User: The target is an OmpA family protein from Mycobacterium, possibly a single domain of it: APPPPAPACAGLQAAIDAATGGPITFGNDGAGLTPADDRGLTQVATELRACPSAHVSITGYTDNWGSDRVNLPLSGQRAQAVATFLTAQGVSGGQLTVKGLGSANPVAGNDTPGGRAKNRRVEIVVG

The starting antibody Fv is: VH: QVQLQESGAGLVKPSETLSLTCGVAGGSISGSLWSWIRQPPGKGLEWIGEIRSPGLTVYNPSLKSRVTISVDTSKSQFSLKLSSVTAADTAVYYCARIRGSEEKGNFFEYWGQGTLVTVSS VL: DIQMTQSPSILSASVGDRVTITCRASQSSDKGLAWYQQKPGKAPTLVIYDGKHLQSGVPSRFSGTESGTEFTLTISSLQPDDFATYYCQQDSITEVTFGQGTKLEIK

Backbone model:
Amino acid sequence: APPPPAPACAGLQAAIDAATGGPITFGNDGAGLTPADDRGLTQVATELRACPSAHVSITGYTDNWGSDRVNLPLSGQRAQAVATFLTAQGVSGGQLTVKGLGSANPVAGNDTPGGRAKNRRVEIVVG
Amino acid sequence: QVQLQESGAGLVKPSETLSLTCGVAGGSISGSLWSWIRQPPGKGLEWIGEIRSPGLTVYNPSLKSRVTISVDTSKSQFSLKLSSVTAADTAVYYCARIRGSEEKGNFFEYWGQGTLVTVSS
Amino acid sequence: DIQMTQSPSILSASVGDRVTITCRASQSSDKGLAWYQQKPGKAPTLVIYDGKHLQSGVPSRFSGTESGTEFTLTISSLQPDDFATYYCQQDSITEVTFGQGTKLEIK
């Protein structure tokens, strides 16, 4: 049977994931983006501008070290840094939802430095 | 070994702003969580707030409207401002470094020696 | 907004005694409790963190326990250096709270 017609904005999530090589990760402090992050996010911006009807959630996370009183706003700052870069690249703010979830949803164990580094991240998810 | 030292005026007039600075030696101010705690004479300890980096502060809800904590990484210092002071703000003020994790709780690993600030006409 | 109630407020004891100081939280926290020692005219110093772990340099005669909302600091055999005021400290999502203190005095 012939394949179904592709829906509008099909494959956007895969294109975003390919552009960034997975979640954007951060050091212990702050929300700074590296030159590699900038290159990946520039491509993400291109994909989003090509599909103005799409919406993405930009969610920031921390590891579990330190204070949850501080980790919640830090995660928000990380998500906002990504969103600010995308809007500076011409993405409409109406396409973006920004939130910080602190140390929720770890992707690796927090008892090792390598696991904590994976948890300090921003995820960009279509929907 | 991190060393902390409070400095600032020891006498502040009512309705004015109390202003203190904590100098940090023997370690980097970046990458740590820093706090101010106070103790009125003869009384217990009260947490004032904490700072991780510029714009990333949390304050005791009972003091929040009057407190500003800031950090200057180039000088290895962080500071406290408490506005509209009254006699009730007379206390020994301590700066401290916070350690710990969300699961284990946070605690004050190192303390400055403290500085008495008196609010009096 | 966890309230911490310490008991007793004042404890008189002799060198060699075993003493226990209790701290009760008004509600459960998932986080460990810390204990501090403060001598007159000095800053507090950390004794116990995460409920039972001794800070580096603290003598093994100090120990901590926790059960529900009740936490204890025990000194198994008092030494002259142990006469001080002790504070418990709890951490929550909104704030840090200290107990009101226990003054441990020589009998």

Where does it sit on the target?

Expert: Over the target's Asn28 and Asp29, its loop from Asn64 to Ser67, and the helix that follows. Heavy-chain Glu50 and light-chain Asp91 form salt bridges with target Arg69, heavy-chain Arg52 pairs with target Asp29, and heavy-chain Leu33 and Leu56 cover target Val70. Numbering runs sequentially along each chain. All structures and binding effects here are computed rather than measured, so they may be mistaken.

User: Would heavy-chain Arg52Lys + light-chain Ser92Asn be expected to raise or lower binding?

Expert: Raise it, most likely. Lys52 keeps the salt bridge to target Asp29 and the packing against Val70 and Leu74, but gives up arginine's hydrogen bonds to target Asn28 and Asn71. Asn92 bonds to target Arg69 through its backbone, as serine does, and Arg69 gains contacts with heavy-chain Asn106 and light-chain Asp91. Neither mutation can be credited alone. This variant becomes the template, the design that further mutations build on.

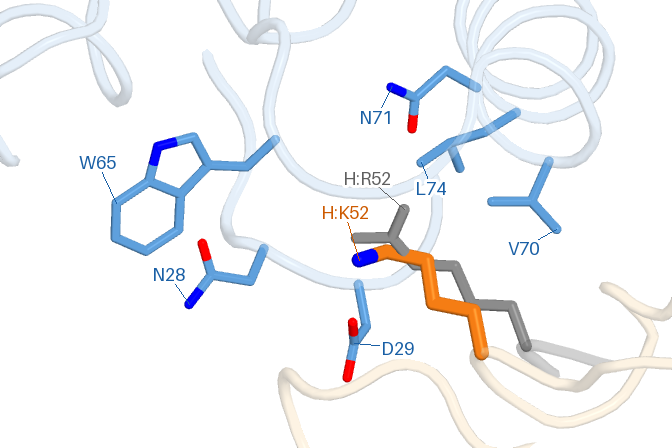
Heavy-chain Arg52Lys, with the old side chain gray, the new one orange, and target residues including Asp29, Val70 and Leu74 blue. Throughout, dashed lines are the polar contacts of just the one model drawn; the description keeps to bonds found in a majority of the models.

User: Is the light-chain Glu95Pro variant worth pursuing for binding?

Expert: No, it is predicted to bind far worse. Glu95 only grazes target Arg69, yet the variant has no reliable placement on the target. Proline restricts the backbone and may distort light-chain CDR3, which also carries Asp91.

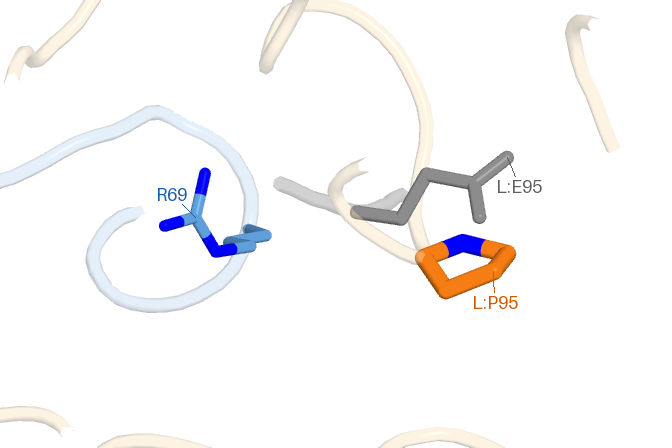
Light-chain Glu95Pro beside target Arg69.

User: What happens to binding with heavy-chain Leu33His + light-chain Thr94Glu?

Expert: It likely goes down. Leu33 rests against target Gly66, Ser67 and Val70, whereas the more polar histidine keeps only Val70. Light-chain position 94 stays at the fringe of target Arg69. The salt bridge from heavy-chain Lys52 to target Asp29 also disappears, as does the hydrogen bond from heavy-chain Asn106 to Arg69.

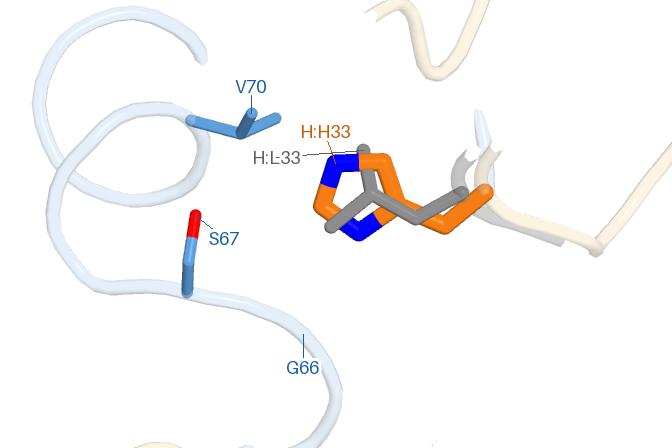
Heavy-chain Leu33His with target Gly66, Ser67 and Val70.

User: What's the predicted effect of heavy-chain Glu103Lys on binding?

Expert: Neutral. Glutamate's hydrogen bond to target Asn64 goes, and lysine finds no lasting partner. Nearby backbone bonds to target Asn64 and Gly66 also go, while heavy-chain Lys52 gains a bond to the backbone of target Trp65. The lost contacts seem dispensable or compensated, and the template keeps Glu103.

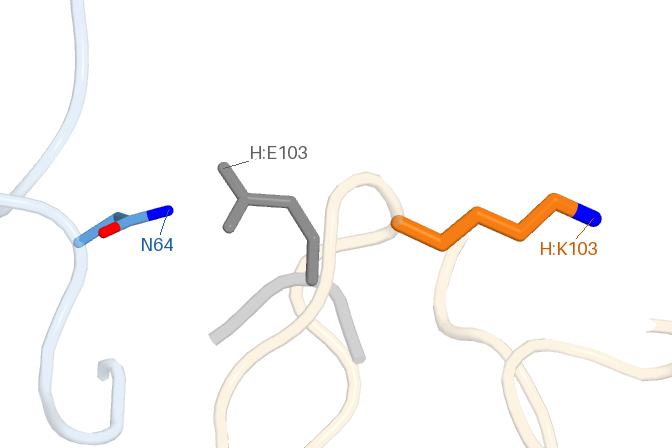
Heavy-chain Glu103Lys near target Asn64.

User: Rank heavy-chain Ile98Trp + Ser101Glu against the template: which binds more strongly?

Expert: The variant is predicted to be stronger and becomes the template. Ile98 has no stable contact, but tryptophan lies against target Gly66 and Ser67 and hydrogen-bonds to the Gly66 backbone. Position 101 goes from packing against target Asn64 to skimming Asn64 and Trp65. Heavy-chain Ser30 gains a bond to target Asn28, while heavy-chain CDR3 loses backbone bonds. The large indole plausibly fills a gap, though its effect is not isolated.

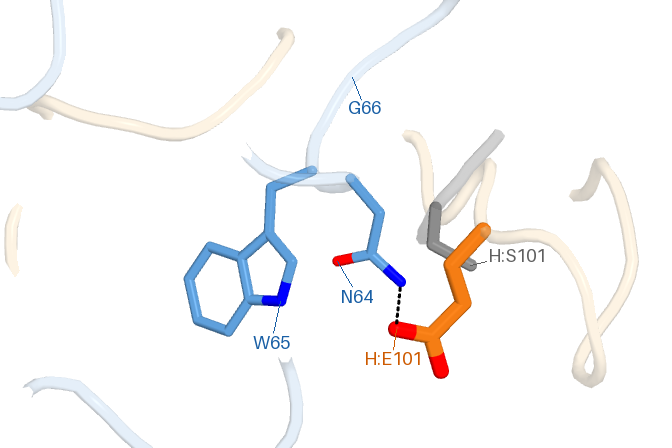
Heavy-chain Ser101Glu with target Asn64, Trp65 and Gly66.

User: Relative to the template, would heavy-chain Glu50Asp + Ser53Gly raise or lower binding?

Expert: Neither; predicted binding is about the same, and the template stays. The shorter aspartate keeps the salt bridge to target Arg69 but loses the hydrogen bond to target Ser67, which light-chain Asp91 picks up. Glycine gives up most of serine's contact with target Asp29. Preserving the negative charge may be what makes this tolerable.

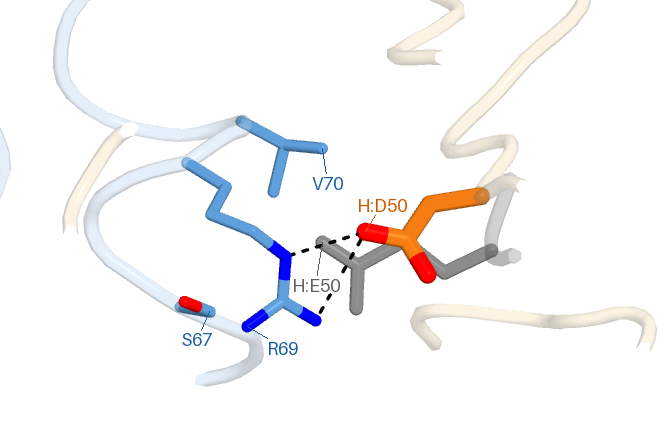
Heavy-chain Glu50Asp with target Ser67, Arg69 and Val70.

User: Is heavy-chain Leu33Ile + Val58Thr worth pursuing?

Expert: No, its computed binding is much worse. Ile33 still meets target Gly66, Ser67 and Val70, and Thr58 still meets target Arg69, so these contacts do not explain the drop. Elsewhere there are both gains and losses, the latter including heavy-chain Trp98 against target Gly66. Altered branching at 33 or added polarity at 58 could be responsible.

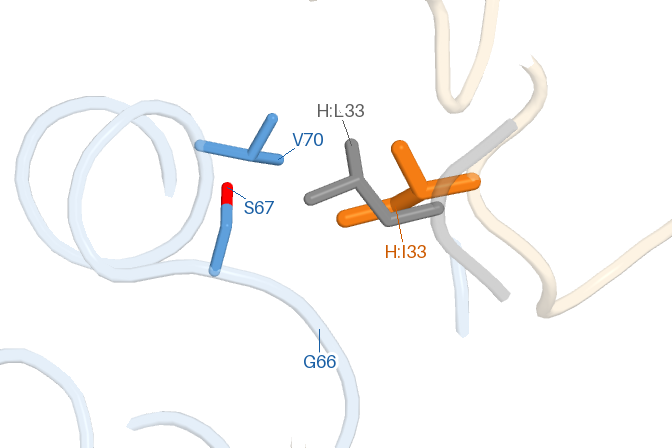
Heavy-chain Leu33Ile with target Gly66, Ser67 and Val70.

User: What happens to binding in the heavy-chain Glu50Phe + Val58Tyr variant?

Expert: It is expected to fall sharply, and no dependable bound structure emerges. Phenylalanine cannot replace Glu50's salt bridge to target Arg69 or its hydrogen bond to target Ser67. Tyrosine adds bulk where valine meets the same arginine, so lost charge and crowding are both plausible causes.

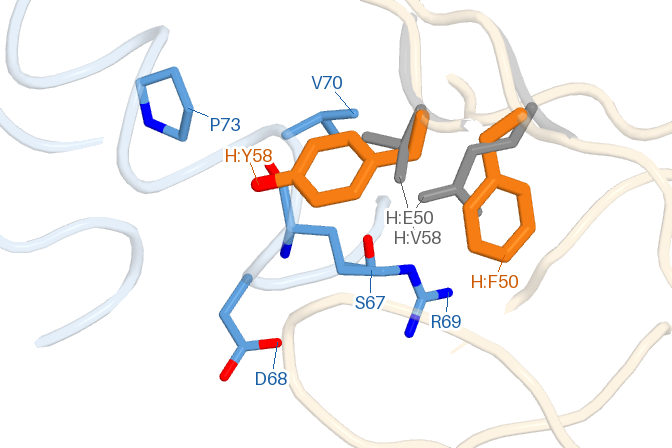
Heavy-chain Glu50Phe + Val58Tyr overlaid on the template's pose, near target Ser67, Arg69 and Val70.

User: What is the expected effect of light-chain Lys31His?

Expert: Neutral. Lys31 forms a salt bridge with target Asp68 but also sits near the positive target Arg69. Histidine engages neither, so losing an attraction and a repulsion together may cancel out. The template keeps lysine.

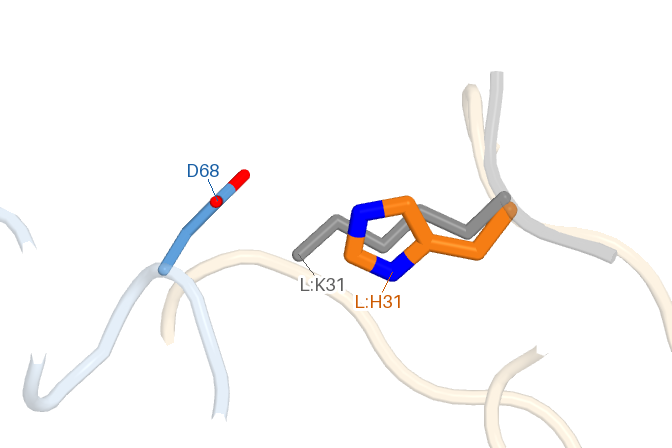
Light-chain Lys31His near target Asp68.

User: Which binds more strongly, heavy-chain Gly31Phe + Glu50Ile or the template?

Expert: The template, by a wide predicted margin. The variant cannot be placed with confidence. Isoleucine removes the acid facing target Arg69, and phenylalanine may disturb the backbone hydrogen bond from Gly31 to target Asp29. This fits a need for negative charge at position 50, without proving it.

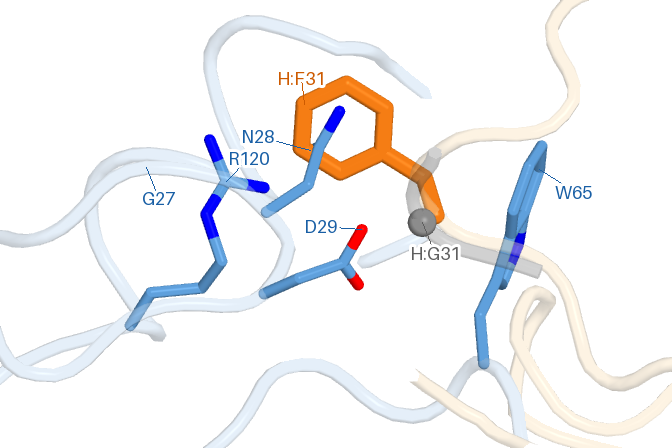
Heavy-chain Gly31Phe overlaid on the template's pose, near target Asn28, Asp29 and Trp65.

User: Would heavy-chain Gly100Thr be expected to raise or lower binding?

Expert: Raise it, most likely, and it joins the template. Glycine brushes target Asn64 and Gly66, threonine brushes only Asn64, and heavy-chain Trp98 loses its hydrogen bond to Gly66. The contacts therefore do not explain the gain. One possibility is that replacing a flexible glycine steadies the loop.

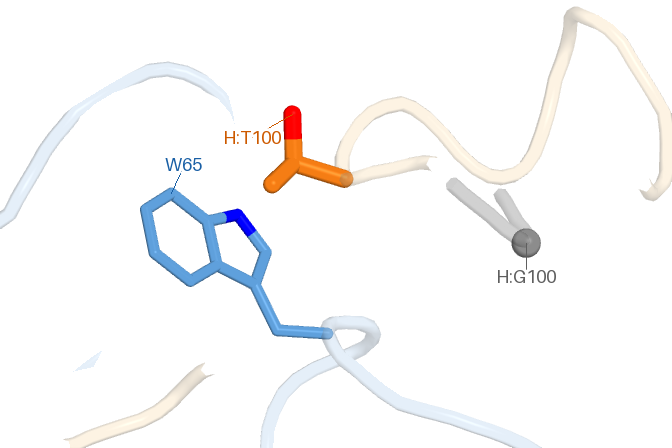
Heavy-chain Gly100Thr near target Trp65, with the previous binder overlaid on the variant's pose.

User: Is heavy-chain Arg99Gln + Thr100Val worth pursuing for binding?

Expert: No, it is modelled as binding worse. Neither residue at 99 holds a contact with the target. Valine, lacking threonine's hydroxyl, settles against target Trp65, but heavy-chain Ser30 and Gly31 lose their hydrogen bonds to the target's Asn28 and Asp29 loop. The added packing apparently does not make up for them.

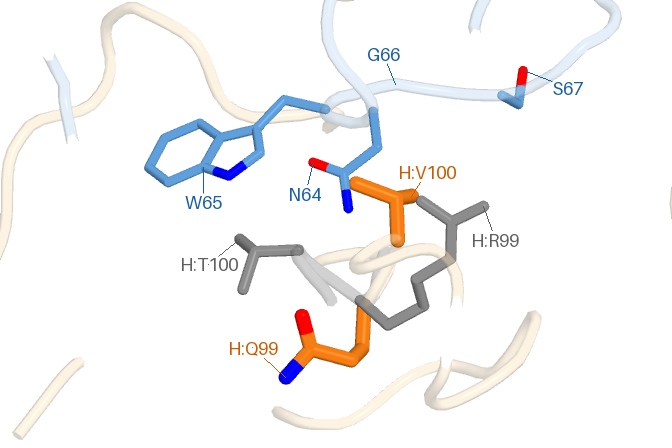
Heavy-chain Arg99Gln + Thr100Val near target Asn64 to Ser67, with the template overlaid on the variant's pose.

User: What happens to binding with heavy-chain Leu33Met + Ser53Asn?

Expert: It is predicted to drop steeply. Met33 touches the same target residues as leucine, and Asn53 lies against target Asp29 as serine does. However, heavy-chain Lys52 loses both its packing and its salt bridge with Asp29. Either longer side chain might displace that lysine.

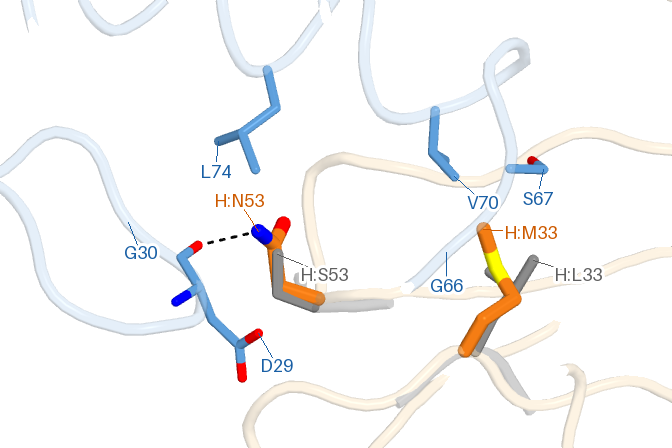
Heavy-chain Leu33Met + Ser53Asn with target Asp29, Gly66, Ser67 and Val70.

User: Briefly, what's the predicted effect of heavy-chain Ser32Tyr + Val58Phe?

Expert: Strongly negative. Tyr32 loses serine's faint contact with target Trp65, while Phe58 reaches target Val70 as well as Arg69. The antibody shifts, gaining contacts along target Asn64 to Gly66 but losing the hydrogen bonds from heavy-chain Ser30 and Gly31 to target Asn28 and Asp29. One or both rings may be too bulky for the template's arrangement.

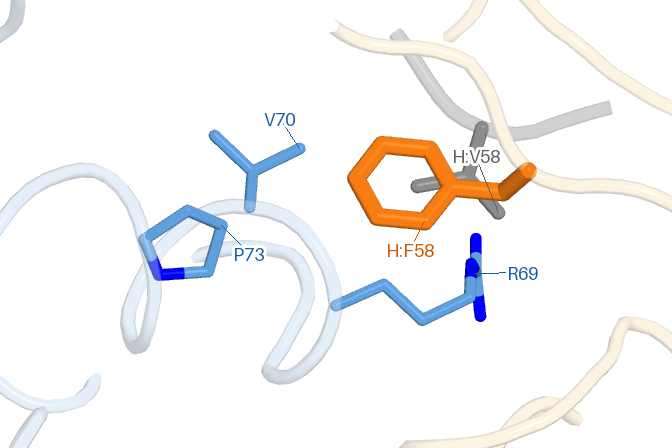
Heavy-chain Val58Phe with target Arg69, Val70 and Pro73.

User: Which design ranks highest overall?

Expert: The one carrying heavy-chain Arg52Lys + Ile98Trp + Gly100Thr + Ser101Glu and light-chain Ser92Asn. It is predicted to bind far better than the start, with a confidently modelled interface. Its sequence is: VH: QVQLQESGAGLVKPSETLSLTCGVAGGSISGSLWSWIRQPPGKGLEWIGEIKSPGLTVYNPSLKSRVTISVDTSKSQFSLKLSSVTAADTAVYYCARWRTEEEKGNFFEYWGQGTLVTVSS VL: DIQMTQSPSILSASVGDRVTITCRASQSSDKGLAWYQQKPGKAPTLVIYDGKHLQSGVPSRFSGTESGTEFTLTISSLQPDDFATYYCQQDNITEVTFGQGTKLEIK

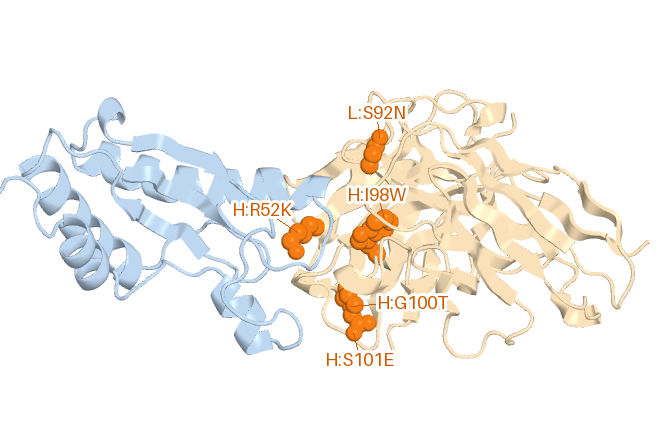
The whole final complex, with the target pale blue, the antibody pale orange, and side chains that differ from the start as orange spheres.

User: What does this target want from a binder?

Expert: The predictions favor acids around target Arg69, at heavy-chain 50 and light-chain 91, supported by the backbone of light-chain Asn92 and a compact heavy-chain Val58. At target Asp29, they favor a salt bridge from heavy-chain Lys52 and hydrogen bonds from heavy-chain Ser30 and Gly31. Hydrophobic side chains complete the interface: heavy-chain Leu33 against target Gly66, Ser67 and Val70, heavy-chain Trp98 against target Gly66, and heavy-chain Leu56 against target Leu74. Threonine is preferred to glycine at heavy-chain 100, while heavy-chain 103 and light-chain 31 appear more tolerant.

They disfavor proline at light-chain 95. They also disfavor variants that put a hydrophobic residue at heavy-chain 50 or replace heavy-chain Leu33 or Val58, although those mutations always come paired with another, so their individual costs remain uncertain.